The target is ribosomal protein P2 from Methylophilus.

Target sequence: MGLFDSVAGAMMNKVMGDKGPLAKLAMELFQQYGGLPGILQTLKNGGLSQQVDSWVGKGANMNVNADQIGAALGSSVLAGIAAKLNMTTDELSDKIAEYLPDVVNQLTPNGVVENNPALIMSRLMGMLK

Starting minibinder sequence: HKKKKERRRRRRRKVMGPMARAFKSQQPNREAAIRFAERSIRRLDRAGGEYADDFAEVFKELLAELRAQ

Folding the sequences together gives this model.
């Protein structure tokens, strides 16, 4: 049982305010899918290869929608994560679709997919100010 | 201007400390936590920037605590 789920989570919400839920979402996704590389591979396997490549590469990010996110990541898995975050599966899928392209782009500044969770969190904190 | 920069850094560290300890607590044992801290410091130092540098310092403090046990 990790302190992150109880003590660190509460501390993050208190200090980060509006940005705490986004950070918690990122951590839950990383745990569930095997970090940033795992999330991206799962999306590619779900038919979103062009979209993922656009996010990691240079140029304009291609969009995704909540239905595509649900189909690629698995609605049952997303429902479990959504329950941990006290939101509906639809809300979670919408937030992922809304934020993921830019978040992935910002986390891969040289086209390199990083897997170290401390570095990922430091970059997310910089993005969220 | 130096005081303002130090105050912002102190705020970041208040969040980073608990986060580093949460990452450490997810490790199965002390040796794993040491290795995780060492890997994280290397990656953060390589990346650079204010947030990465501050987080690296937090992990260096944690590493010293772990090694002293």
């Amino acid at each position: 049982m990790g302190l992150f789920d109880s003590v660190a989570g509460a501390m993050m919400n208190k200090v980060m305010g509006d940005k705490g839920p986004l950070a918690k979402l990122a951590m839950e996704l990383f745990q569930q899918y095997g970090g940033l590389p795992g999330i991206l591979q799962t999306l590619k396997n779900g038919g979103l290869s062009q979209q993922v490549d656009s996010w990691v590469g240079k140029g304009a990010n291609m969009n995704v929608n909540a239905d595509q996110i649900g189909a690629a990541l698995g609605s049952s898995v997303l429902a479990g994560i959504a329950a941990k975050l006290n939101m509906t599966t639809d809300e979670l899928s919408d937030k992922i679709a809304e934020y993921l392209p830019d978040v992935v782009n910002q986390l891969t500044p040289n086209g390199v997919v990083e897997n170290n969770p401390a570095l990922i969190m430091s970059r997310l904190m910089g993005m969220l100010k | 201007h130096k005081k303002k920069k130090e105050r912002r850094r102190r705020r970041r560290r208040k969040v980073m400390g608990p986060m580093a300890r949460a990452f450490k607590s997810q490790q199965p044992n002390r040796e794993a936590a040491i290795r995780f801290a060492e890997r994280s410091i290397r990656r953060l130092d390589r990346a650079g920037g204010e947030y990465a540098d501050d987080f690296a310092e937090v992990f260096k403090e944690l590493l010293a605590e772990l090694r002293a046990q």

All structures and effects on binding described here are computed estimates that no experiment has tested.

Is complex formation predicted to be favoured or disfavoured by A52Q+F55M? Favoured, and both edits are carried forward. In binder helix 3, Ala52 only grazes target Ser122, whereas the longer, polar Gln52 packs against it and forms a hydrogen bond. Binder Met55 keeps the contact Phe55 makes with Ser122 but gives up target Ala118. The better grip on Ser122 may explain the gain, though the edits are not tested separately.

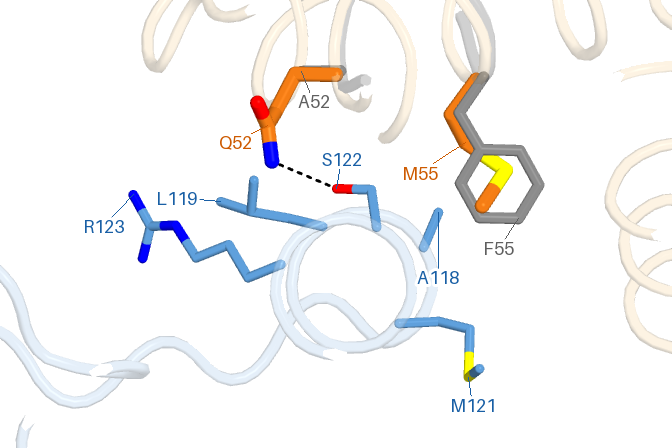
A52Q+F55M near target Ala118 and Ser122, with old side chains in gray, new ones in orange and target residues in blue. Only one of the repeated predictions is pictured each time, with dashes for its possible hydrogen bonds; the text goes by what most predictions agree on, which may be fewer bonds.

Is M16S+F23Q+Y51F worth synthesizing for tighter binding? No, it is predicted to bind far worse than the best design so far, and it has no reliable pose. Before the edits, binder Met16 and Phe23 in helix 1 rest on target Met125 and Pro117, respectively, while binder Tyr51 in helix 3 covers target Ser122, Met125, Gly126 and Lys129. Making the helix 1 pair polar plausibly costs hydrophobic packing, but no single edit can be blamed.

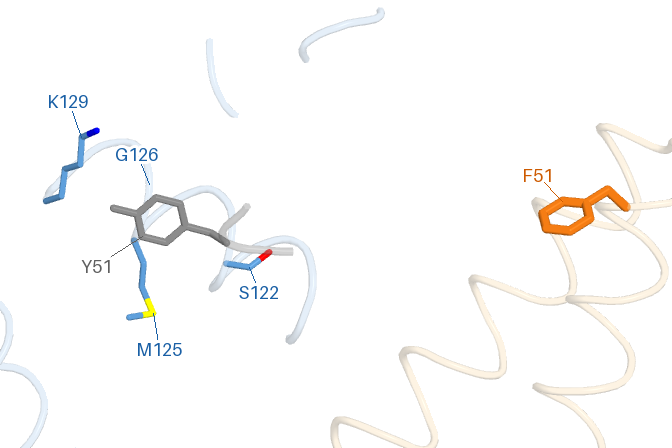
Y51F laid onto the earlier pose, beside target Ser122, Met125, Gly126 and Lys129.

Does P18K+A22H outperform the best design so far? Yes, in the prediction, and both edits are kept. In helix 1, binder Lys18 lies against target Met11, which Pro18 hardly reaches. Binder Ala22 has no lasting contact, but His22 hydrogen-bonds to target Asp5 and packs against Asp5, Val7 and Met11. Binder Val15 and Met19 also gain Met11, and binder Gln26 gains target Leu3. Histidine offers both a flat ring and a hydrogen-bond donor, and removing proline may steady the helix.

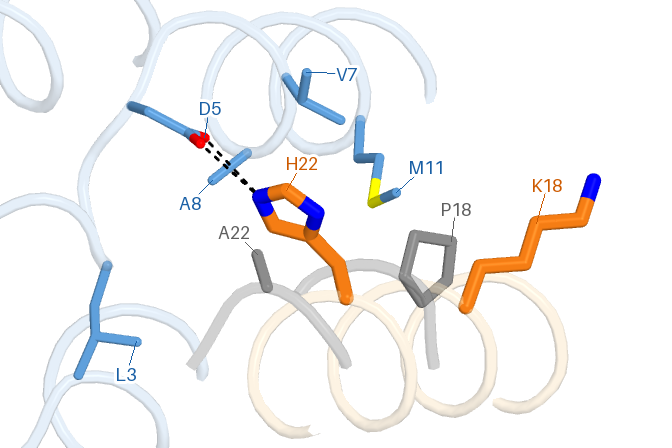
P18K+A22H beside target Asp5, Val7 and Met11.

What is M16I+L44W expected to do to binding? It weakens binding greatly, leaving no dependable pose, and is discarded. Binder Met16 originally contacts target Met125, and binder Leu44 in helix 2 sits against target Ala118 and Leu119. Both replacements are hydrophobic, so shape may be the trouble: isoleucine branches close to the backbone, and tryptophan needs much more room than leucine.

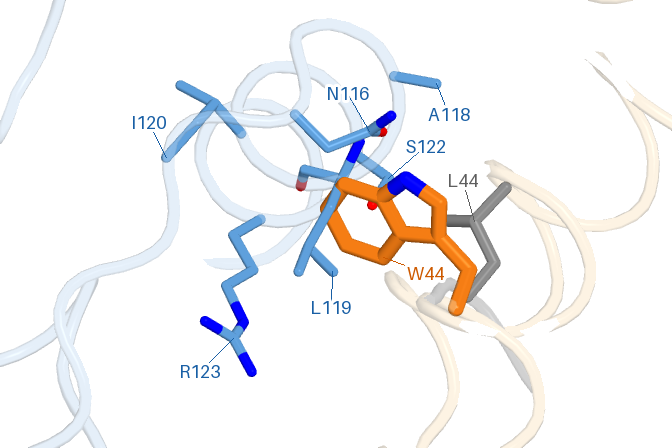
L44W laid onto the earlier pose, near target Ala118 and Leu119.

Does the model favour or disfavour complex formation with F36Q+R43Y? Neither; formation looks about the same, and the edits are not kept. In helix 2, binder Gln36 loses the contacts of Phe36 with target Leu3 and Pro117. Binder Tyr43 trades the salt bridge between Arg43 and target Glu114 for packing on target Glu114, Asn116 and Leu119. Hydrogen bonds from binder Gln26 and Ser40 also disappear. The new packing may offset the losses, or those contacts may contribute little.

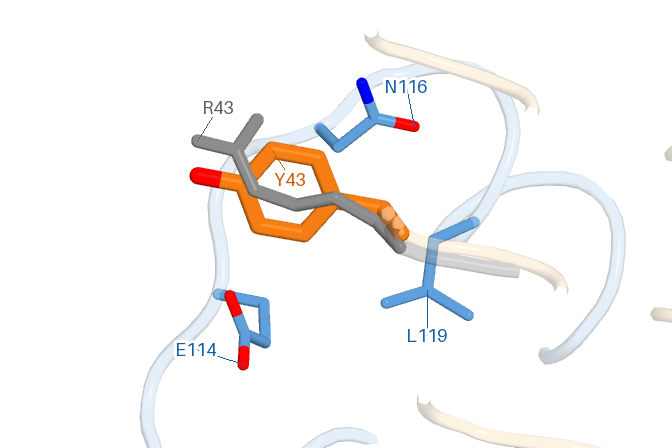
R43Y beside target Glu114, Asn116 and Leu119.

Would V15N+K18R+A47P be worth making for tighter binding? No, its predicted binding is far worse. Binder Asn15 retains target Val15 but loses target Met11, and binder Arg18 leaves Met11 and comes close to the like charge of target Lys14. Binder Pro47, like Ala47, makes little contact, but proline may distort helix 2. Binder Gln52 also loses its hold on target Ser122, and a new salt bridge from binder Arg46 to target Glu114 does not rescue the mutant.

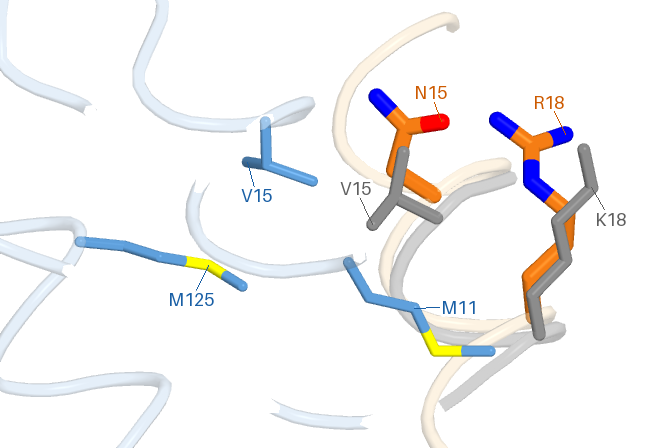
V15N+K18R near target Met11, Val15 and Met125.

Is V15F+Q26I+F59E predicted to outperform the best design so far? No, it underperforms. Binder Phe15 reaches further than valine, onto target Ala8, Met11, Met12, Met121 and Met125, but binder Met19 loses Met11, Met12 and Met125, so the ring may simply displace its neighbour. Binder Ile26 cannot make the hydrogen bonds of Gln26 to target Asp5 and the Gly2 backbone. In helix 3, binder Glu59 puts a charge where Phe59 packs against target Ala118.

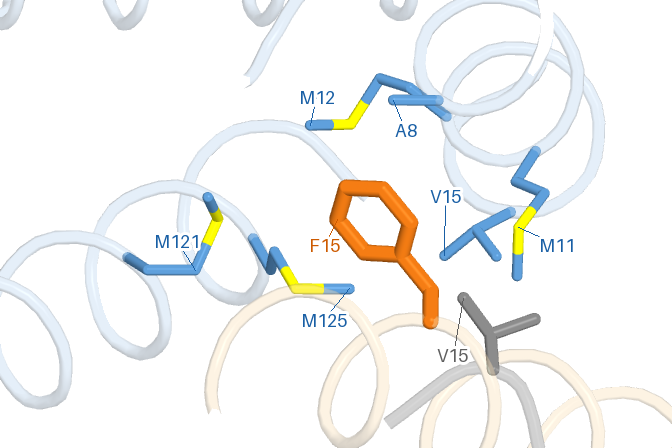
V15F among target Ala8, Met11, Met12, Met121 and Met125.

What does H22M+F23M do to predicted binding? It weakens it. Binder Met22 touches target Met27 in place of the Asp5, Val7 and Met11 patch held by His22. Binder Met23 keeps target Pro117 and Met121 and adds Ala118, but lacks the contact of Phe23 with target Leu3. Binder Gln26 also lets go of Leu3 and Asp5. A looser hold on the target's N-terminal region is a likely cause.

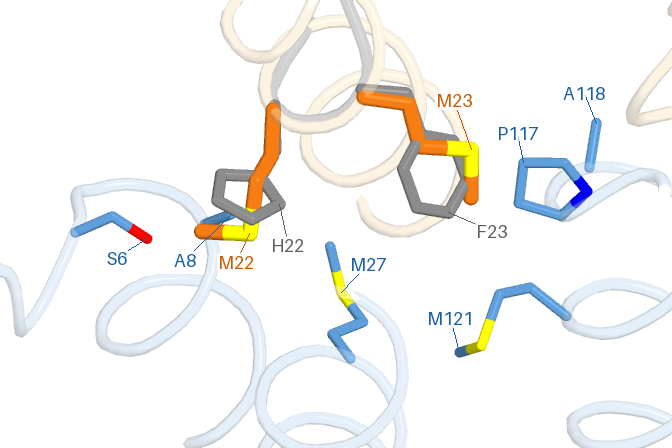
H22M+F23M with the old binder laid onto the new pose, near target Met27, Pro117, Ala118 and Met121.

Is the modelled complex favoured or disfavoured by H22R+S40A? Disfavoured. Although arginine could pair with an acid, binder Arg22 only brushes target Asp5 and reproduces none of the packing of His22. In helix 2, binder Ala40 lacks the hydroxyl with which Ser40 bonds to target Asn116. That bond also disappears in F36Q+R43Y with no net cost, which makes the loss of histidine the likelier cause.

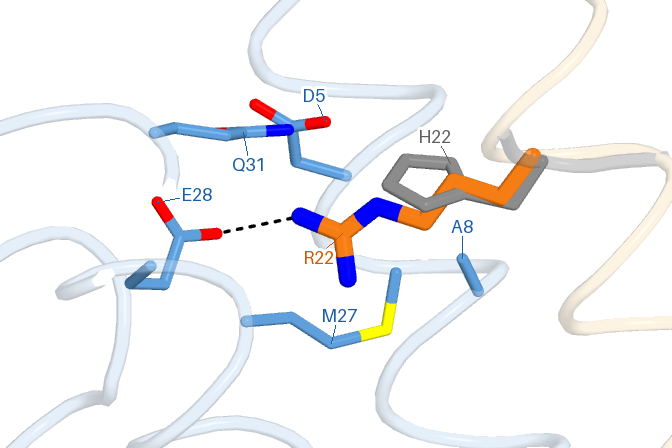
H22R with the old binder laid onto the new pose, near target Asp5, Ala8 and Met27.

Is Q26H+Y51V+Q52L worth synthesizing to tighten binding? Probably not; predicted binding is about the same, so it is set aside. Binder His26 preserves the hydrogen bonds of Gln26 to target Gly2 and Asp5. The smaller binder Val51 keeps target Ser122 and Gly126 but loses Met125. Binder Leu52 exchanges the hydrogen bond to Ser122 for packing across target Leu119, Ser122 and Arg123, suggesting that nonpolar contact can substitute here.

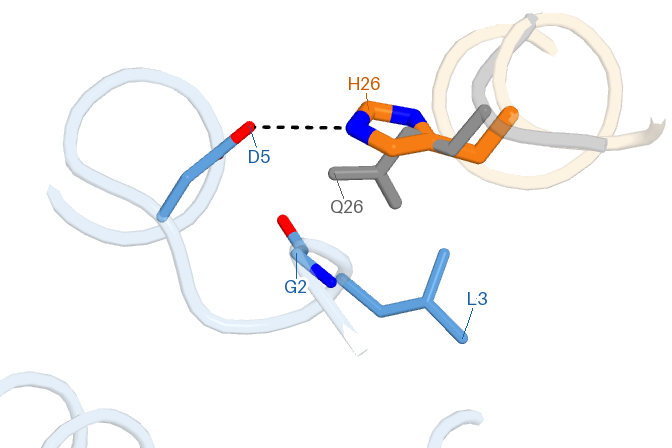
Q26H beside target Gly2, Leu3 and Asp5.

Does Q26S+Y51H outperform the best design so far? No, they are predicted to perform alike, and neither edit is kept. Binder Ser26 is too short to retain the hydrogen bonds to target Gly2 and Asp5, and scarcely meets target Leu3. Binder His51 covers target Ser122, Met125 and Gly126 as tyrosine does. The bonds from binder position 26 therefore seem dispensable.

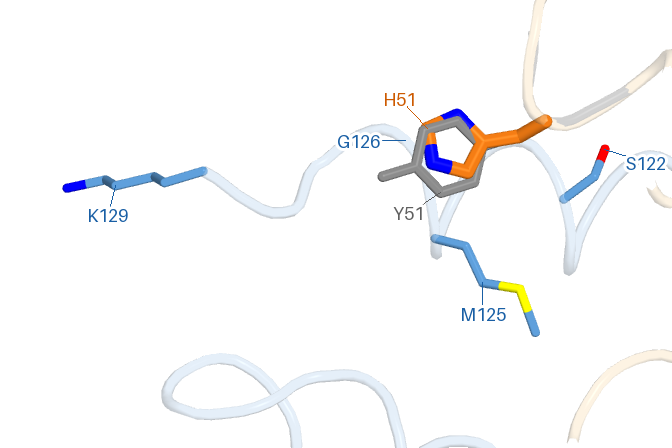
Y51H beside target Ser122, Met125 and Gly126.

What is the computed effect of Q52A+M55F on binding? It weakens binding. These edits restore the starting residues in helix 3: binder Ala52 loses the hydrogen bond and nearly all contact with target Ser122, and binder Phe55 rests on target Ala118 instead of Ser122. This supports the value of Gln52 and Met55 as a pair, without separating their contributions.

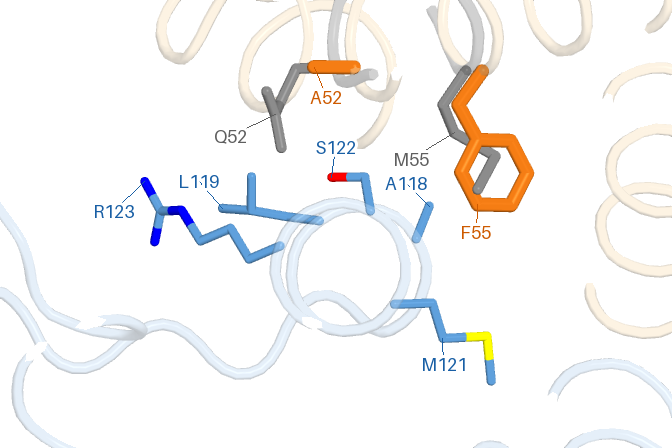
Q52A+M55F near target Ala118 and Ser122.

Is complex formation expected to be favoured or disfavoured by F23V+Q52S+M55V? Strongly disfavoured, with no trustworthy pose. Each edit shortens a side chain at the interface: binder Phe23 spans target Leu3, Pro117 and Met121, while binder Gln52 and Met55 hold target Ser122. The smaller replacements probably leave gaps under helices 1 and 3 at once.

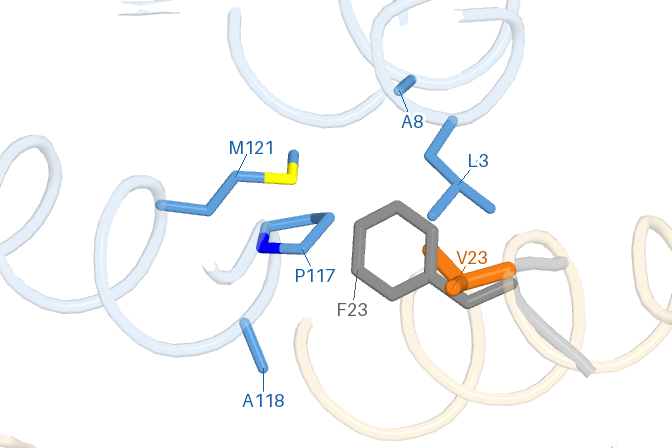
F23V laid onto the earlier pose, near target Leu3, Pro117 and Met121.

Is Q27M+R43K+Y51S worth making for tighter binding? Yes, likely so: predicted binding improves, and these edits are carried forward. In the loop after helix 1, binder Met27 packs against target Leu3, a hydrophobic partner that Gln27 only skims. Binder Lys43 preserves the salt bridge to target Glu114 and also packs against it. Binder Ser51 retains only target Ser122, while binder Arg12 gains target Met125 and binder Gln26 loses its bond to target Asp5. The added packing may explain the gain, but no edit can be credited alone.

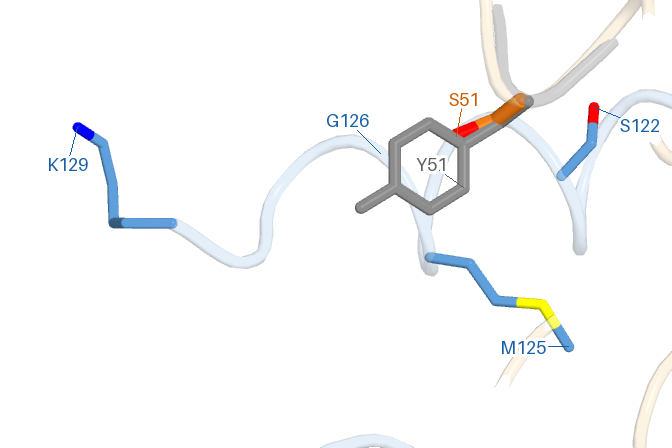
Y51S near target Ser122, Met125 and Gly126.

Is R39E+L44T expected to outperform the best design so far? No, they perform alike, and the edits are dropped. Binder position 39 in helix 2 hardly contacts target Asn116 with either charge. Binder Thr44 keeps target Leu119 but loses Ala118, while binder Lys43 gains Leu119. A smaller side chain thus appears tolerable at position 44.

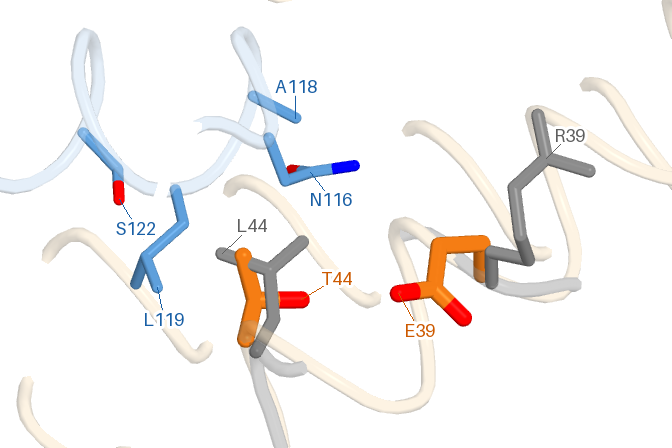
R39E+L44T near target Asn116, Ala118 and Leu119.

What does M16Q+F23L do to modelled binding? It weakens it greatly, and the pose shifts. Binder Gln16 has no stable contact to replace that of Met16 with target Met125. Binder Leu23 meets target Met11 instead of the Leu3, Pro117, Ala118 and Met121 patch beneath Phe23, and binder Arg12 and Val15 lose contacts too. One or both of the original residues probably hold helix 1 in place.

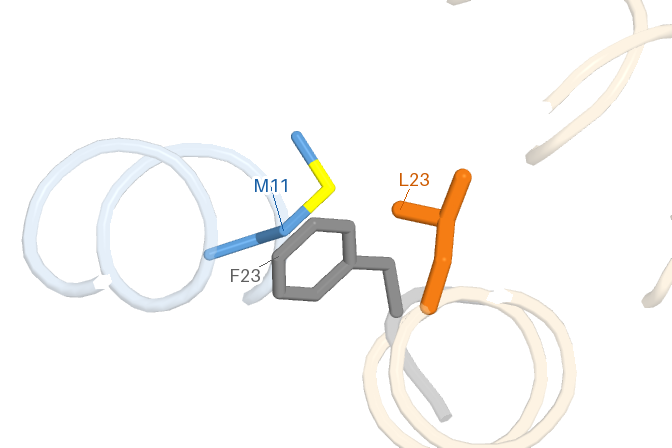
F23L with the old binder laid onto the new pose, beside target Met11.

Does the prediction favour or disfavour complex formation with R12L+M19A? Neither; formation is essentially unaffected, and the edits are not kept. In helix 1, binder Leu12 loses the hydrogen bond of Arg12 to the target Met125 backbone, but keeps packing on target Val15 and Met125 and adds Leu128. Binder Ala19 retains only target Met121, giving up Met11, Met12 and Met125. The contacts do not clearly explain why so much lost packing costs so little.

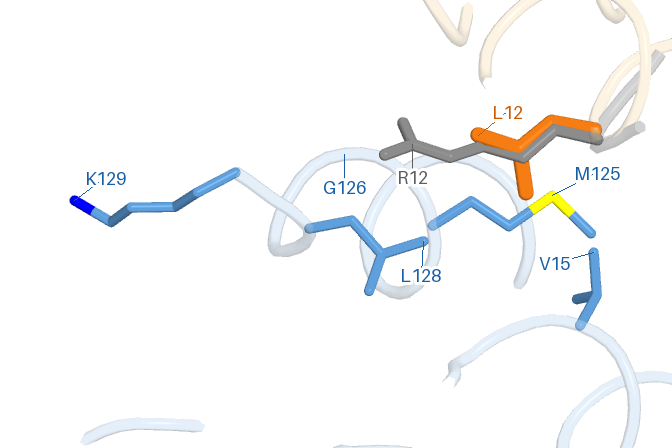
R12L beside target Val15, Met125 and Leu128.

The best design overall combines P18K+A22H+Q27M+R43K+Y51S+A52Q+F55M and is predicted to bind far better than the starting design, with a confidently modelled interface.

Final sequence: HKKKKERRRRRRRKVMGKMARHFKSQMPNREAAIRFAERSIRKLDRAGGESQDDMAEVFKELLAELRAQ

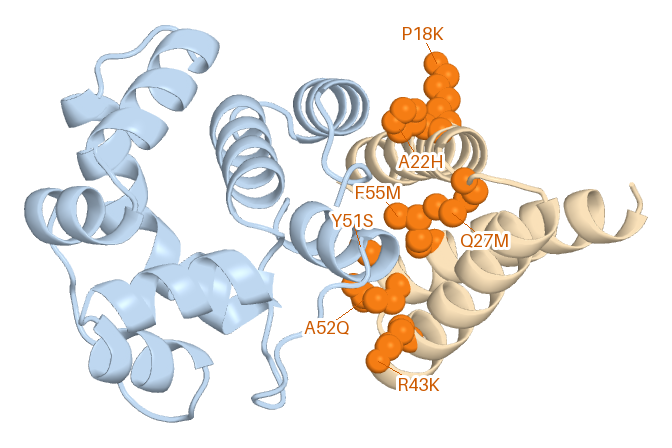
The final complex, with the target in pale blue, the binder in pale orange and side chains that differ from the start as orange spheres.

What does this target want from a binder? The predictions favour hydrophobic cover over its methionine-rich surface, with polar partners around the edge. In binder helix 1, they favour Met16 against target Met125 and Phe23 against target Leu3, Pro117 and Met121. Every mutant altering either fares worse, though always alongside other edits. They also favour binder His22 at target Asp5, Val7 and Met11, with binder Val15 and Lys18 on Met11 and binder Met27 on Leu3.

In helix 3, the predictions favour side chains long enough to engage target Ser122, such as binder Gln52 and Met55, with binder Phe59 on target Ala118. Binder Lys43 suits target Glu114, although that salt bridge appears replaceable. Binder positions 12, 19, 26, 36, 39 and 51 tolerate at least some changes, and position 51 needs no aromatic ring.

Judging from the combined edits, the binder changes to avoid are polar or branched replacements at 16, smaller side chains at 23, loss of His22, tryptophan at 44, proline within helix 2 and arginine at 18, near target Lys14.